Biochemist: A histidine sits among the largely nonpolar side chains at one end of this site, offering a hydrogen bond in oily surroundings. The target is small ribosomal subunit protein bS6m from Ogataea, possibly just one domain of it: MLYELAAIARVANPLAAHVEAKELATTLGKMIIRNNGVVREVIGLGLKPLPKIFKKAGERHFQGSHFVILFDSSSAVQREILRSLKNDPRVIRSFLTKVDDSKNYNAGSSVTRAIKAIKEHGYEKSIPL

The starting design is a 63-residue minibinder: MSEEFEEMLKYAIKLQSLLESGENEEEFEKVAEEMERRFPGNEEVRRLLRILRILYRLYFSPQ

How do they meet?

Structural biologist: The structures and binding effects are all computed, not measured, and may be mistaken. The binder's third helix lies across the target's sheet. Binder Tyr59 hydrogen-bonds to that histidine, His66, while binder Arg47 and Arg50 form salt bridges with target Glu41 and Glu4.

Biochemist: Is binding diminished in the binder variant with p.Ile54Leu and p.Ser61Arg?

Structural biologist: No, it is predicted to be about the same. Binder Leu54 keeps isoleucine's contact with target Glu4 and adds Phe95. In the binder's tail, Arg61 loses serine's contact with that ring but retains the backbone hydrogen bond to target Arg93. Gain and loss may cancel, and the starting design stays.

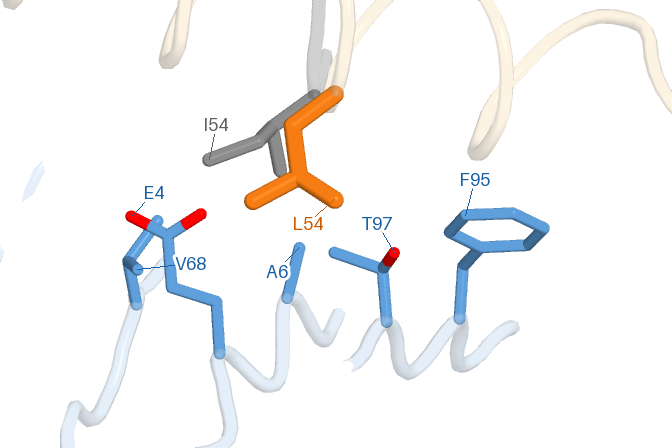
Binder mutation p.Ile54Leu near target Glu4 and Phe95, with the old side chain gray, the new one orange and target residues blue. Here and below, any dashes link polar atoms that lie close in one sampled model; the discussion ignores those that don't recur across predictions.

Biochemist: Tell me whether p.Ala12Leu with p.Ile54Met tends to improve or spoil binding.

Structural biologist: Neither, in the predictions. Flexible Met54 reaches target Leu5 and Ala6 as well as Glu4. In the binder's first helix, Ala12 rests against target Ile118, whereas Leu12 only grazes Ile127. The binder repositions without a net benefit, so neither mutation is kept.

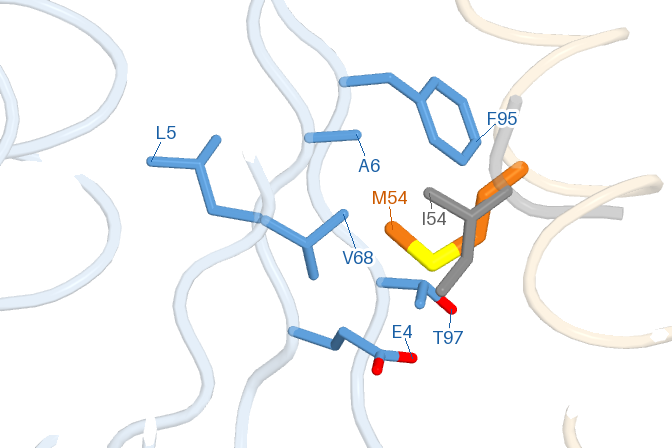
Mutation p.Ile54Met beside target Glu4, Leu5 and Ala6.

Biochemist: Assess whether p.Glu43Gln with p.Glu44Leu is likely to gain or lose affinity.

Structural biologist: Likely neither; predicted affinity holds. Early in the binder's third helix, position 43 gives up a faint contact with target Asn104, and position 44 trades target Ser110 for Ala114. Neither negative charge seems essential here.

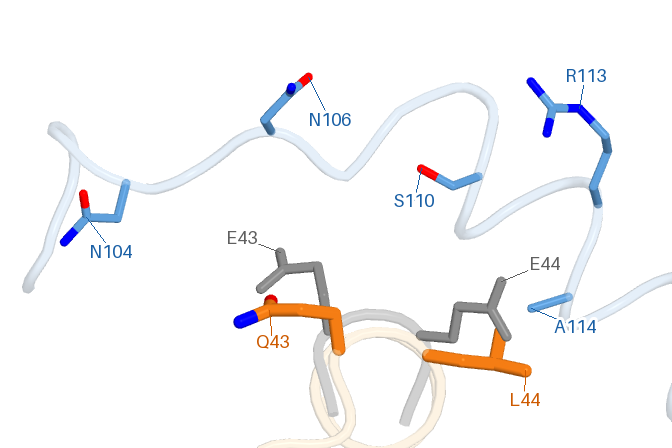
Mutations p.Glu44Leu and p.Glu43Gln near target Asn104, Ser110 and Ala114.

Biochemist: Would p.Leu9Tyr with p.Leu58Arg compromise the binder's hold?

Structural biologist: Yes, the predicted loss is large, and the binder cannot be placed reliably. Binder Leu58 normally nestles among target Ala6, Ala7, Ile8, Arg93 and Ser94. Arginine would bring a positive charge into a partly nonpolar hollow beside another arginine. That is a plausible cause, though replacing binder Leu9 could also disturb its packing against target Ala117 and Ile118.

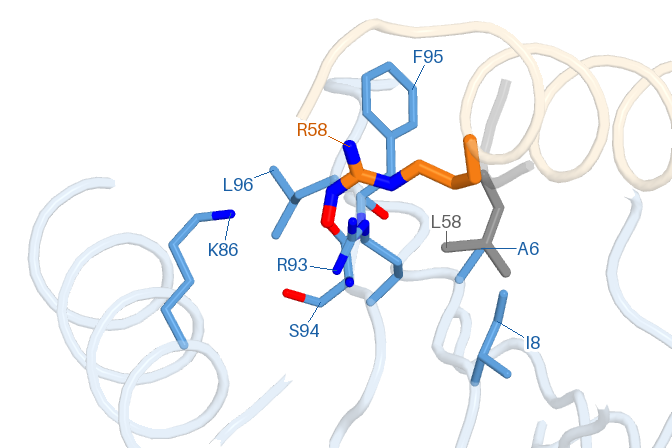
Mutation p.Leu58Arg with target Ala6, Ile8 and Arg93.

Biochemist: Does p.Arg57Gly with p.Phe60Leu weaken or strengthen the association?

Structural biologist: It is predicted to weaken it greatly, leaving no trustworthy arrangement. Binder Arg57 originally lies against target Phe95, and binder Phe60 against target Pro51. Glycine removes a side chain and tends to destabilize helices, while leucine lacks the aromatic face that suits proline. Either could be responsible.

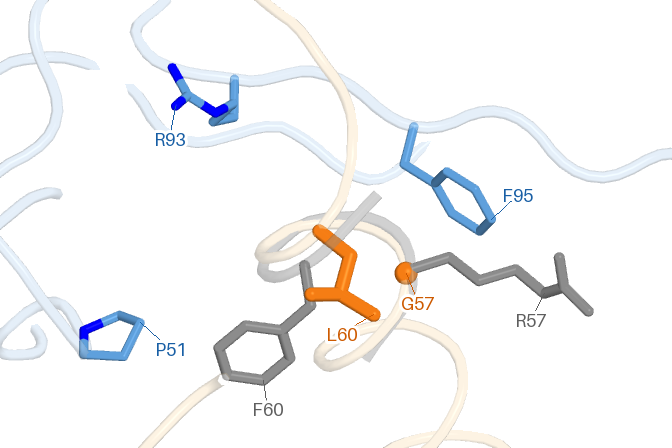
Mutations p.Arg57Gly and p.Phe60Leu near target Phe95 and Pro51.

Biochemist: Is binding diminished with p.Leu19Ser and p.Phe60Pro?

Structural biologist: Yes, predicted binding falls sharply, and the new contacts are uncertain. Binder Leu19 only brushes target Pro51, whereas Phe60 sits against it. Proline would remove that aromatic ring and could distort the end of the third helix, so I suspect it more, although the serine is not tested separately.

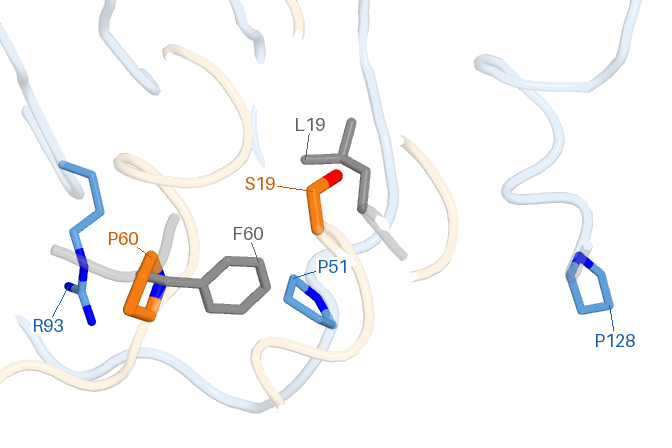
Mutations p.Phe60Pro and p.Leu19Ser with target Pro51, Arg93 and Pro128.

Biochemist: Does p.Gln16Val with p.Tyr59Ile tend to improve or spoil binding?

Structural biologist: It is expected to spoil it badly, with no dependable complex. Binder Gln16 merely skims target Pro128, but Tyr59 fits among target Ile8, Pro51, Phe54 and His66. Isoleucine cannot supply the side-chain hydrogen bond and probably fills that space poorly.

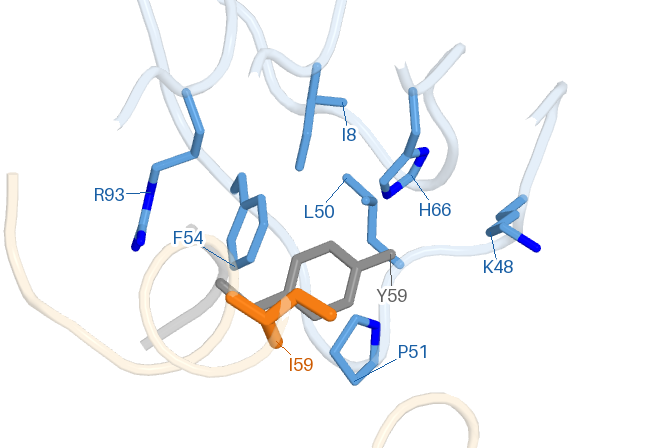
Mutation p.Tyr59Ile among target Ile8, Pro51, Phe54 and His66.

Biochemist: Is p.Gln16His with p.Pro62Leu likely to gain or lose affinity?

Structural biologist: Neither; computed affinity is about level. Binder Gln16 and Pro62 have only glancing contacts, with target Pro128 and Arg93 respectively, and their replacements make no lasting ones. Both positions look peripheral.

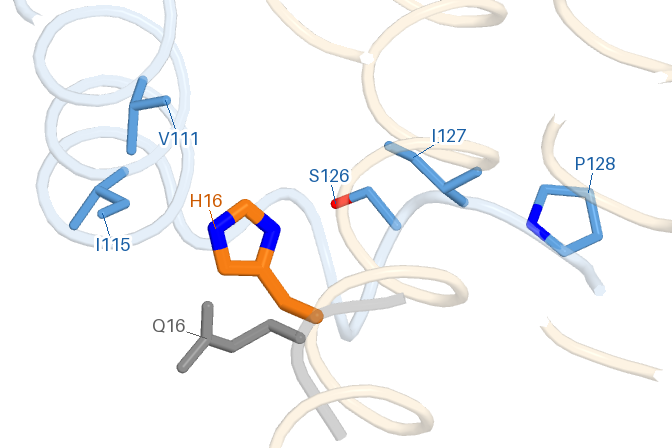
Mutation p.Gln16His near target Ile127 and Pro128.

Biochemist: Would p.Glu44Ser with p.Tyr59Ser compromise the hold?

Structural biologist: Yes, severely in the prediction, which gives no credible placement. Binder Glu44, which touches target Ser110, has already tolerated leucine, so suspicion falls on losing Tyr59. Serine keeps a hydroxyl but is probably too short to reach target His66 or replace the ring's packing. The starting design remains the best design so far.

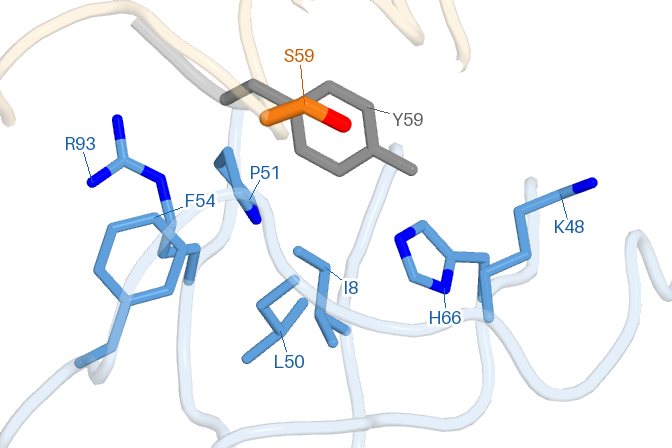
Mutation p.Tyr59Ser with target Ile8, Phe54 and His66.

Biochemist: Does p.Glu20His with p.Arg46Glu weaken or strengthen the association?

Structural biologist: It strengthens the modelled association, making this the best design so far. Binder Glu20 grazes target Pro51, and His20 grazes both Pro49 and Pro51. Binder position 46, in the third helix, has no persistent target contact either way. The binder shifts, but these contacts do not explain the gain. Both mutations carry forward.

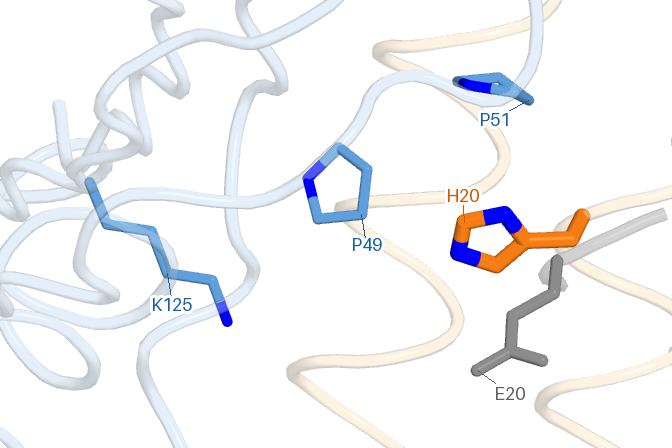
Mutation p.Glu20His near target Pro49 and Pro51.

Biochemist: On that background, is binding diminished by p.Arg57His with p.Tyr59Phe?

Structural biologist: Yes, predicted binding is greatly diminished, and no reliable fit emerges. Phenylalanine keeps the ring of binder Tyr59 but lacks the hydroxyl for bonding to target His66. That suggests the hydroxyl matters, but binder His57 might also fail to replace arginine against target Phe95.

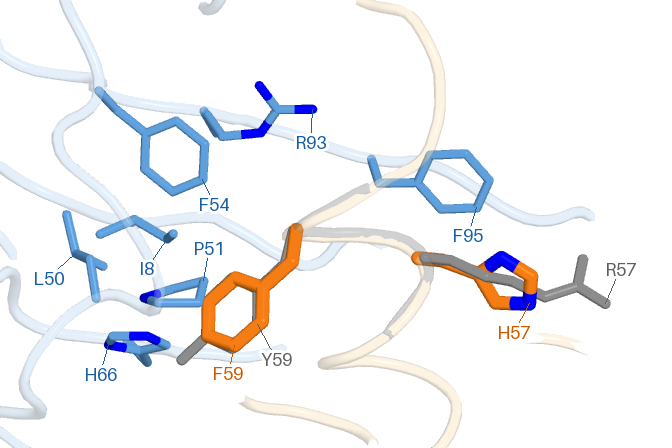
Mutations p.Tyr59Phe and p.Arg57His overlaid on the earlier pose, near target His66 and Phe95.

Biochemist: Tell me whether p.His20Trp, p.Leu58Trp and p.Tyr59Val together improve or spoil binding.

Structural biologist: They are predicted to spoil it badly, leaving the binder's position unresolved. Tryptophan may be too bulky for the hollow that binder Leu58 fills by target Ala6, and valine lacks both the ring and hydroxyl of Tyr59. Binder His20, at the fringe, also grows, so the blame cannot be apportioned.

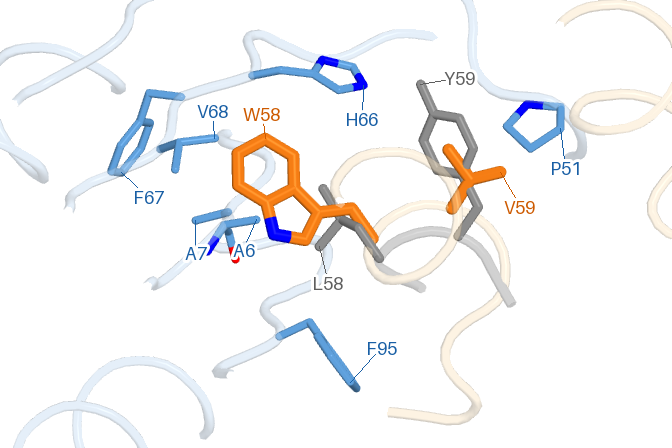
Mutations p.Leu58Trp and p.Tyr59Val overlaid on the earlier pose, near target Ala6, Pro51 and His66.

Biochemist: Assess whether p.Ser61Gln with p.Gln63Thr gains or loses affinity.

Structural biologist: A large loss is predicted. Binder Gln63 hydrogen-bonds to target Lys86 and the backbone of Ser94. Thr63 retains only the packing against target Arg93, and the binder moves. Binder Gln61 preserves serine's contacts, so threonine's shorter reach is the likelier cause.

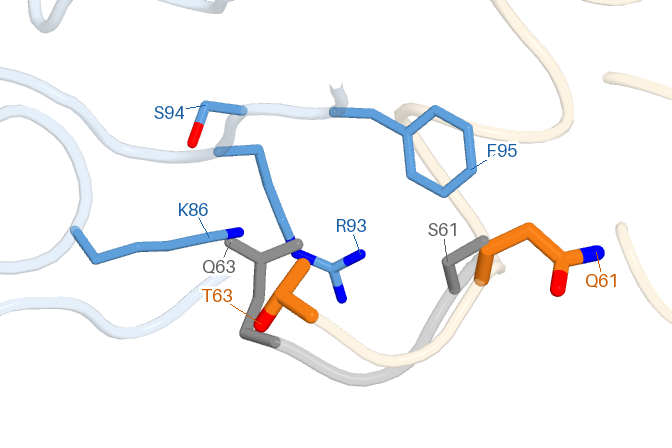
Mutations p.Gln63Thr and p.Ser61Gln near target Lys86, Arg93 and Ser94, with the old binder overlaid on the new pose.

Biochemist: Would p.Ile51Leu with p.Gln63Ser compromise the hold?

Structural biologist: Yes, the modelled hold loosens. Binder Ser63 scarcely reaches target Lys86 and Arg93, and both of glutamine's hydrogen bonds disappear. Binder position 51 swaps target Leu45 for Val111, while binder Tyr59 loses a backbone hydrogen bond to target Arg93. Again, shortening residue 63 looks costly.

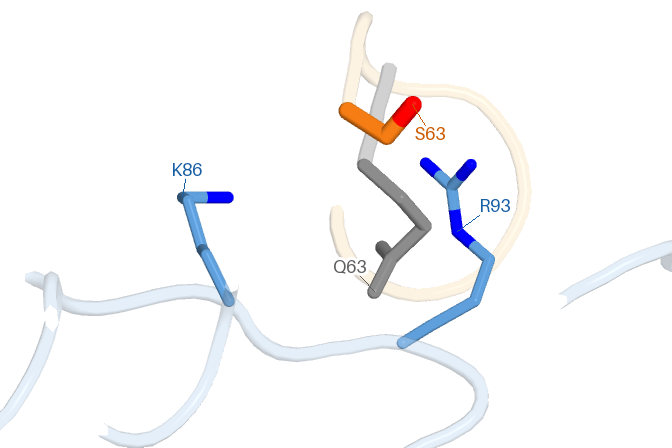
Mutation p.Gln63Ser near target Lys86 and Arg93, with the old binder overlaid on the new pose.

Biochemist: Do p.Leu9Met, p.Ile54Leu and p.Phe60Tyr weaken or strengthen the association?

Structural biologist: They are predicted to strengthen it, and all three join the best design so far. Where binder Ile54 touches only target Glu4, Leu54 also meets Ala6, Val68 and Phe95. As the binder resettles, its Arg50 gains packing against target Glu4, and its Leu55 against target Leu45. Binder Tyr60 stays on target Pro51, and position 9 has no stable contact before or after.

Leucine's different branching may suit this nonpolar patch. However, it brings no gain in the earlier pairing with p.Ser61Arg, so any benefit seems to depend on context.

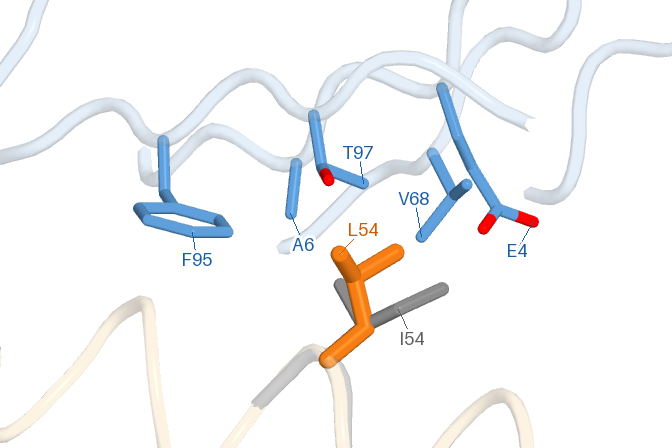
Mutation p.Ile54Leu near target Ala6, Val68 and Phe95, with the old binder overlaid on the new pose.

Biochemist: Is binding diminished with p.Pro40Val, p.Arg57Trp and p.Ser61Ile?

Structural biologist: Yes, predicted binding drops, though the contacts do not show why. Binder positions 57 and 61 still touch target Phe95, and the backbone bond from 61 to target Arg93 survives. Binder position 40 stays off the interface, although losing proline might alter its loop.

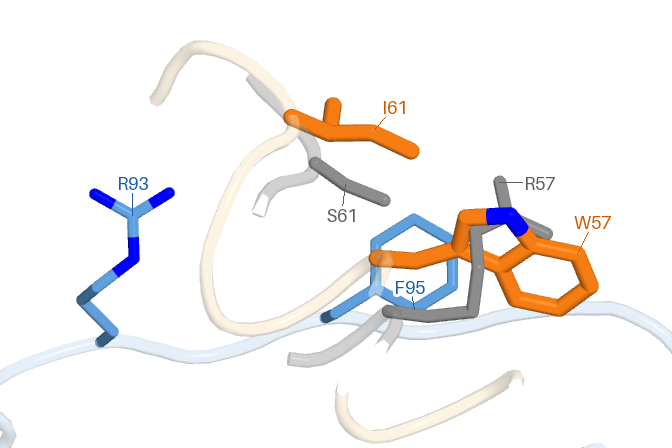
Mutations p.Ser61Ile and p.Arg57Trp beside target Arg93 and Phe95.

Biochemist: Does p.Arg47Lys with p.Arg57Lys tend to improve or spoil binding?

Structural biologist: It seems to do neither in the model, so the arginines stay. Despite a shift, binder Lys47 preserves the salt bridge to target Glu41 and adds contact with Val111, while binder Lys57 still leans on target Phe95. A long, positive side chain appears adequate at both positions.

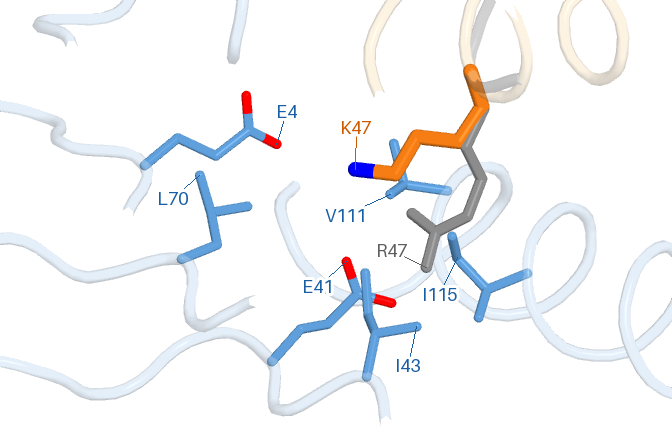
Mutation p.Arg47Lys near target Glu41 and Val111, with the old binder overlaid on the new pose.

Biochemist: Is p.Lys30Arg with p.Leu48Ile likely to gain or lose affinity?

Structural biologist: It is predicted to gain affinity, and both mutations are kept. Binder Leu48 has no consistent partner on the target, but Ile48 meets Ile127 and Leu129 in the target's tail. The complex rearranges, bringing binder Phe5 and Met9 against target Ile127, and binder Glu44 against target Ser126. Position 30, in the binder's second helix, remains out of contact. The new hydrophobic cluster is the likelier explanation, though neither mutation is tested alone.

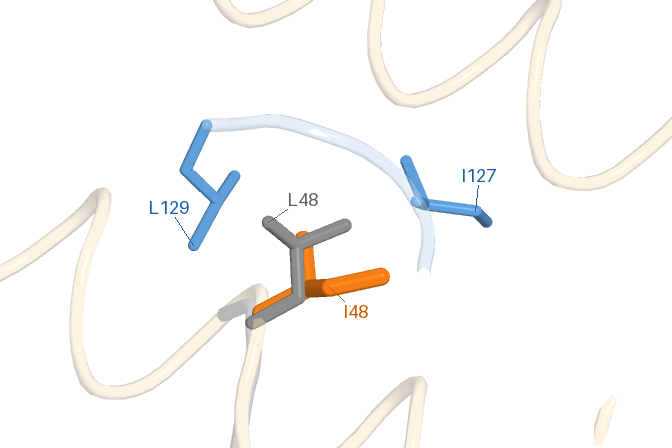
Mutation p.Leu48Ile near target Ile127 and Leu129, with the old binder overlaid on the new pose.

Biochemist: Which design is best overall?

Structural biologist: That last variant, which has a confidently modelled interface and is predicted to bind far better than the start. It carries p.Leu9Met, p.Glu20His, p.Lys30Arg, p.Arg46Glu, p.Leu48Ile, p.Ile54Leu and p.Phe60Tyr: MSEEFEEMMKYAIKLQSLLHSGENEEEFERVAEEMERRFPGNEEVERILRILRLLYRLYYSPQ

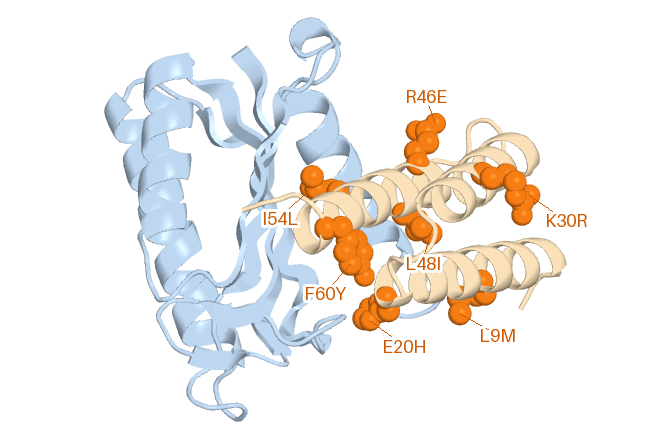
The final complex, with the target pale blue, the binder pale orange and side chains that differ from the start as orange spheres.

Biochemist: What does this target want from a binder?

Structural biologist: The predictions favor a helix anchored by Leu58, in the hollow by target Ala6 and Ile8, and by Tyr59, whose ring packs while its hydroxyl reaches target His66. Around those, they favor binder leucine at 54 over target Val68 and Phe95, an aromatic ring at 60 against target Pro51, and arginine or lysine at 57 along target Phe95.

Positive side chains at binder positions 47 and 50 complement target Glu41 and Glu4. Glutamine at binder position 63 has the reach to hydrogen-bond with target Lys86 and the Ser94 backbone. Nonpolar binder residues, including Phe5, Met9 and Ile48, accommodate the target's tail.

The predictions argue against charge or extra bulk at binder position 58, replacing Tyr59, shortening Gln63, and putting glycine or proline near the end of the third helix. Each warning is an inference, because those mutations always come with others.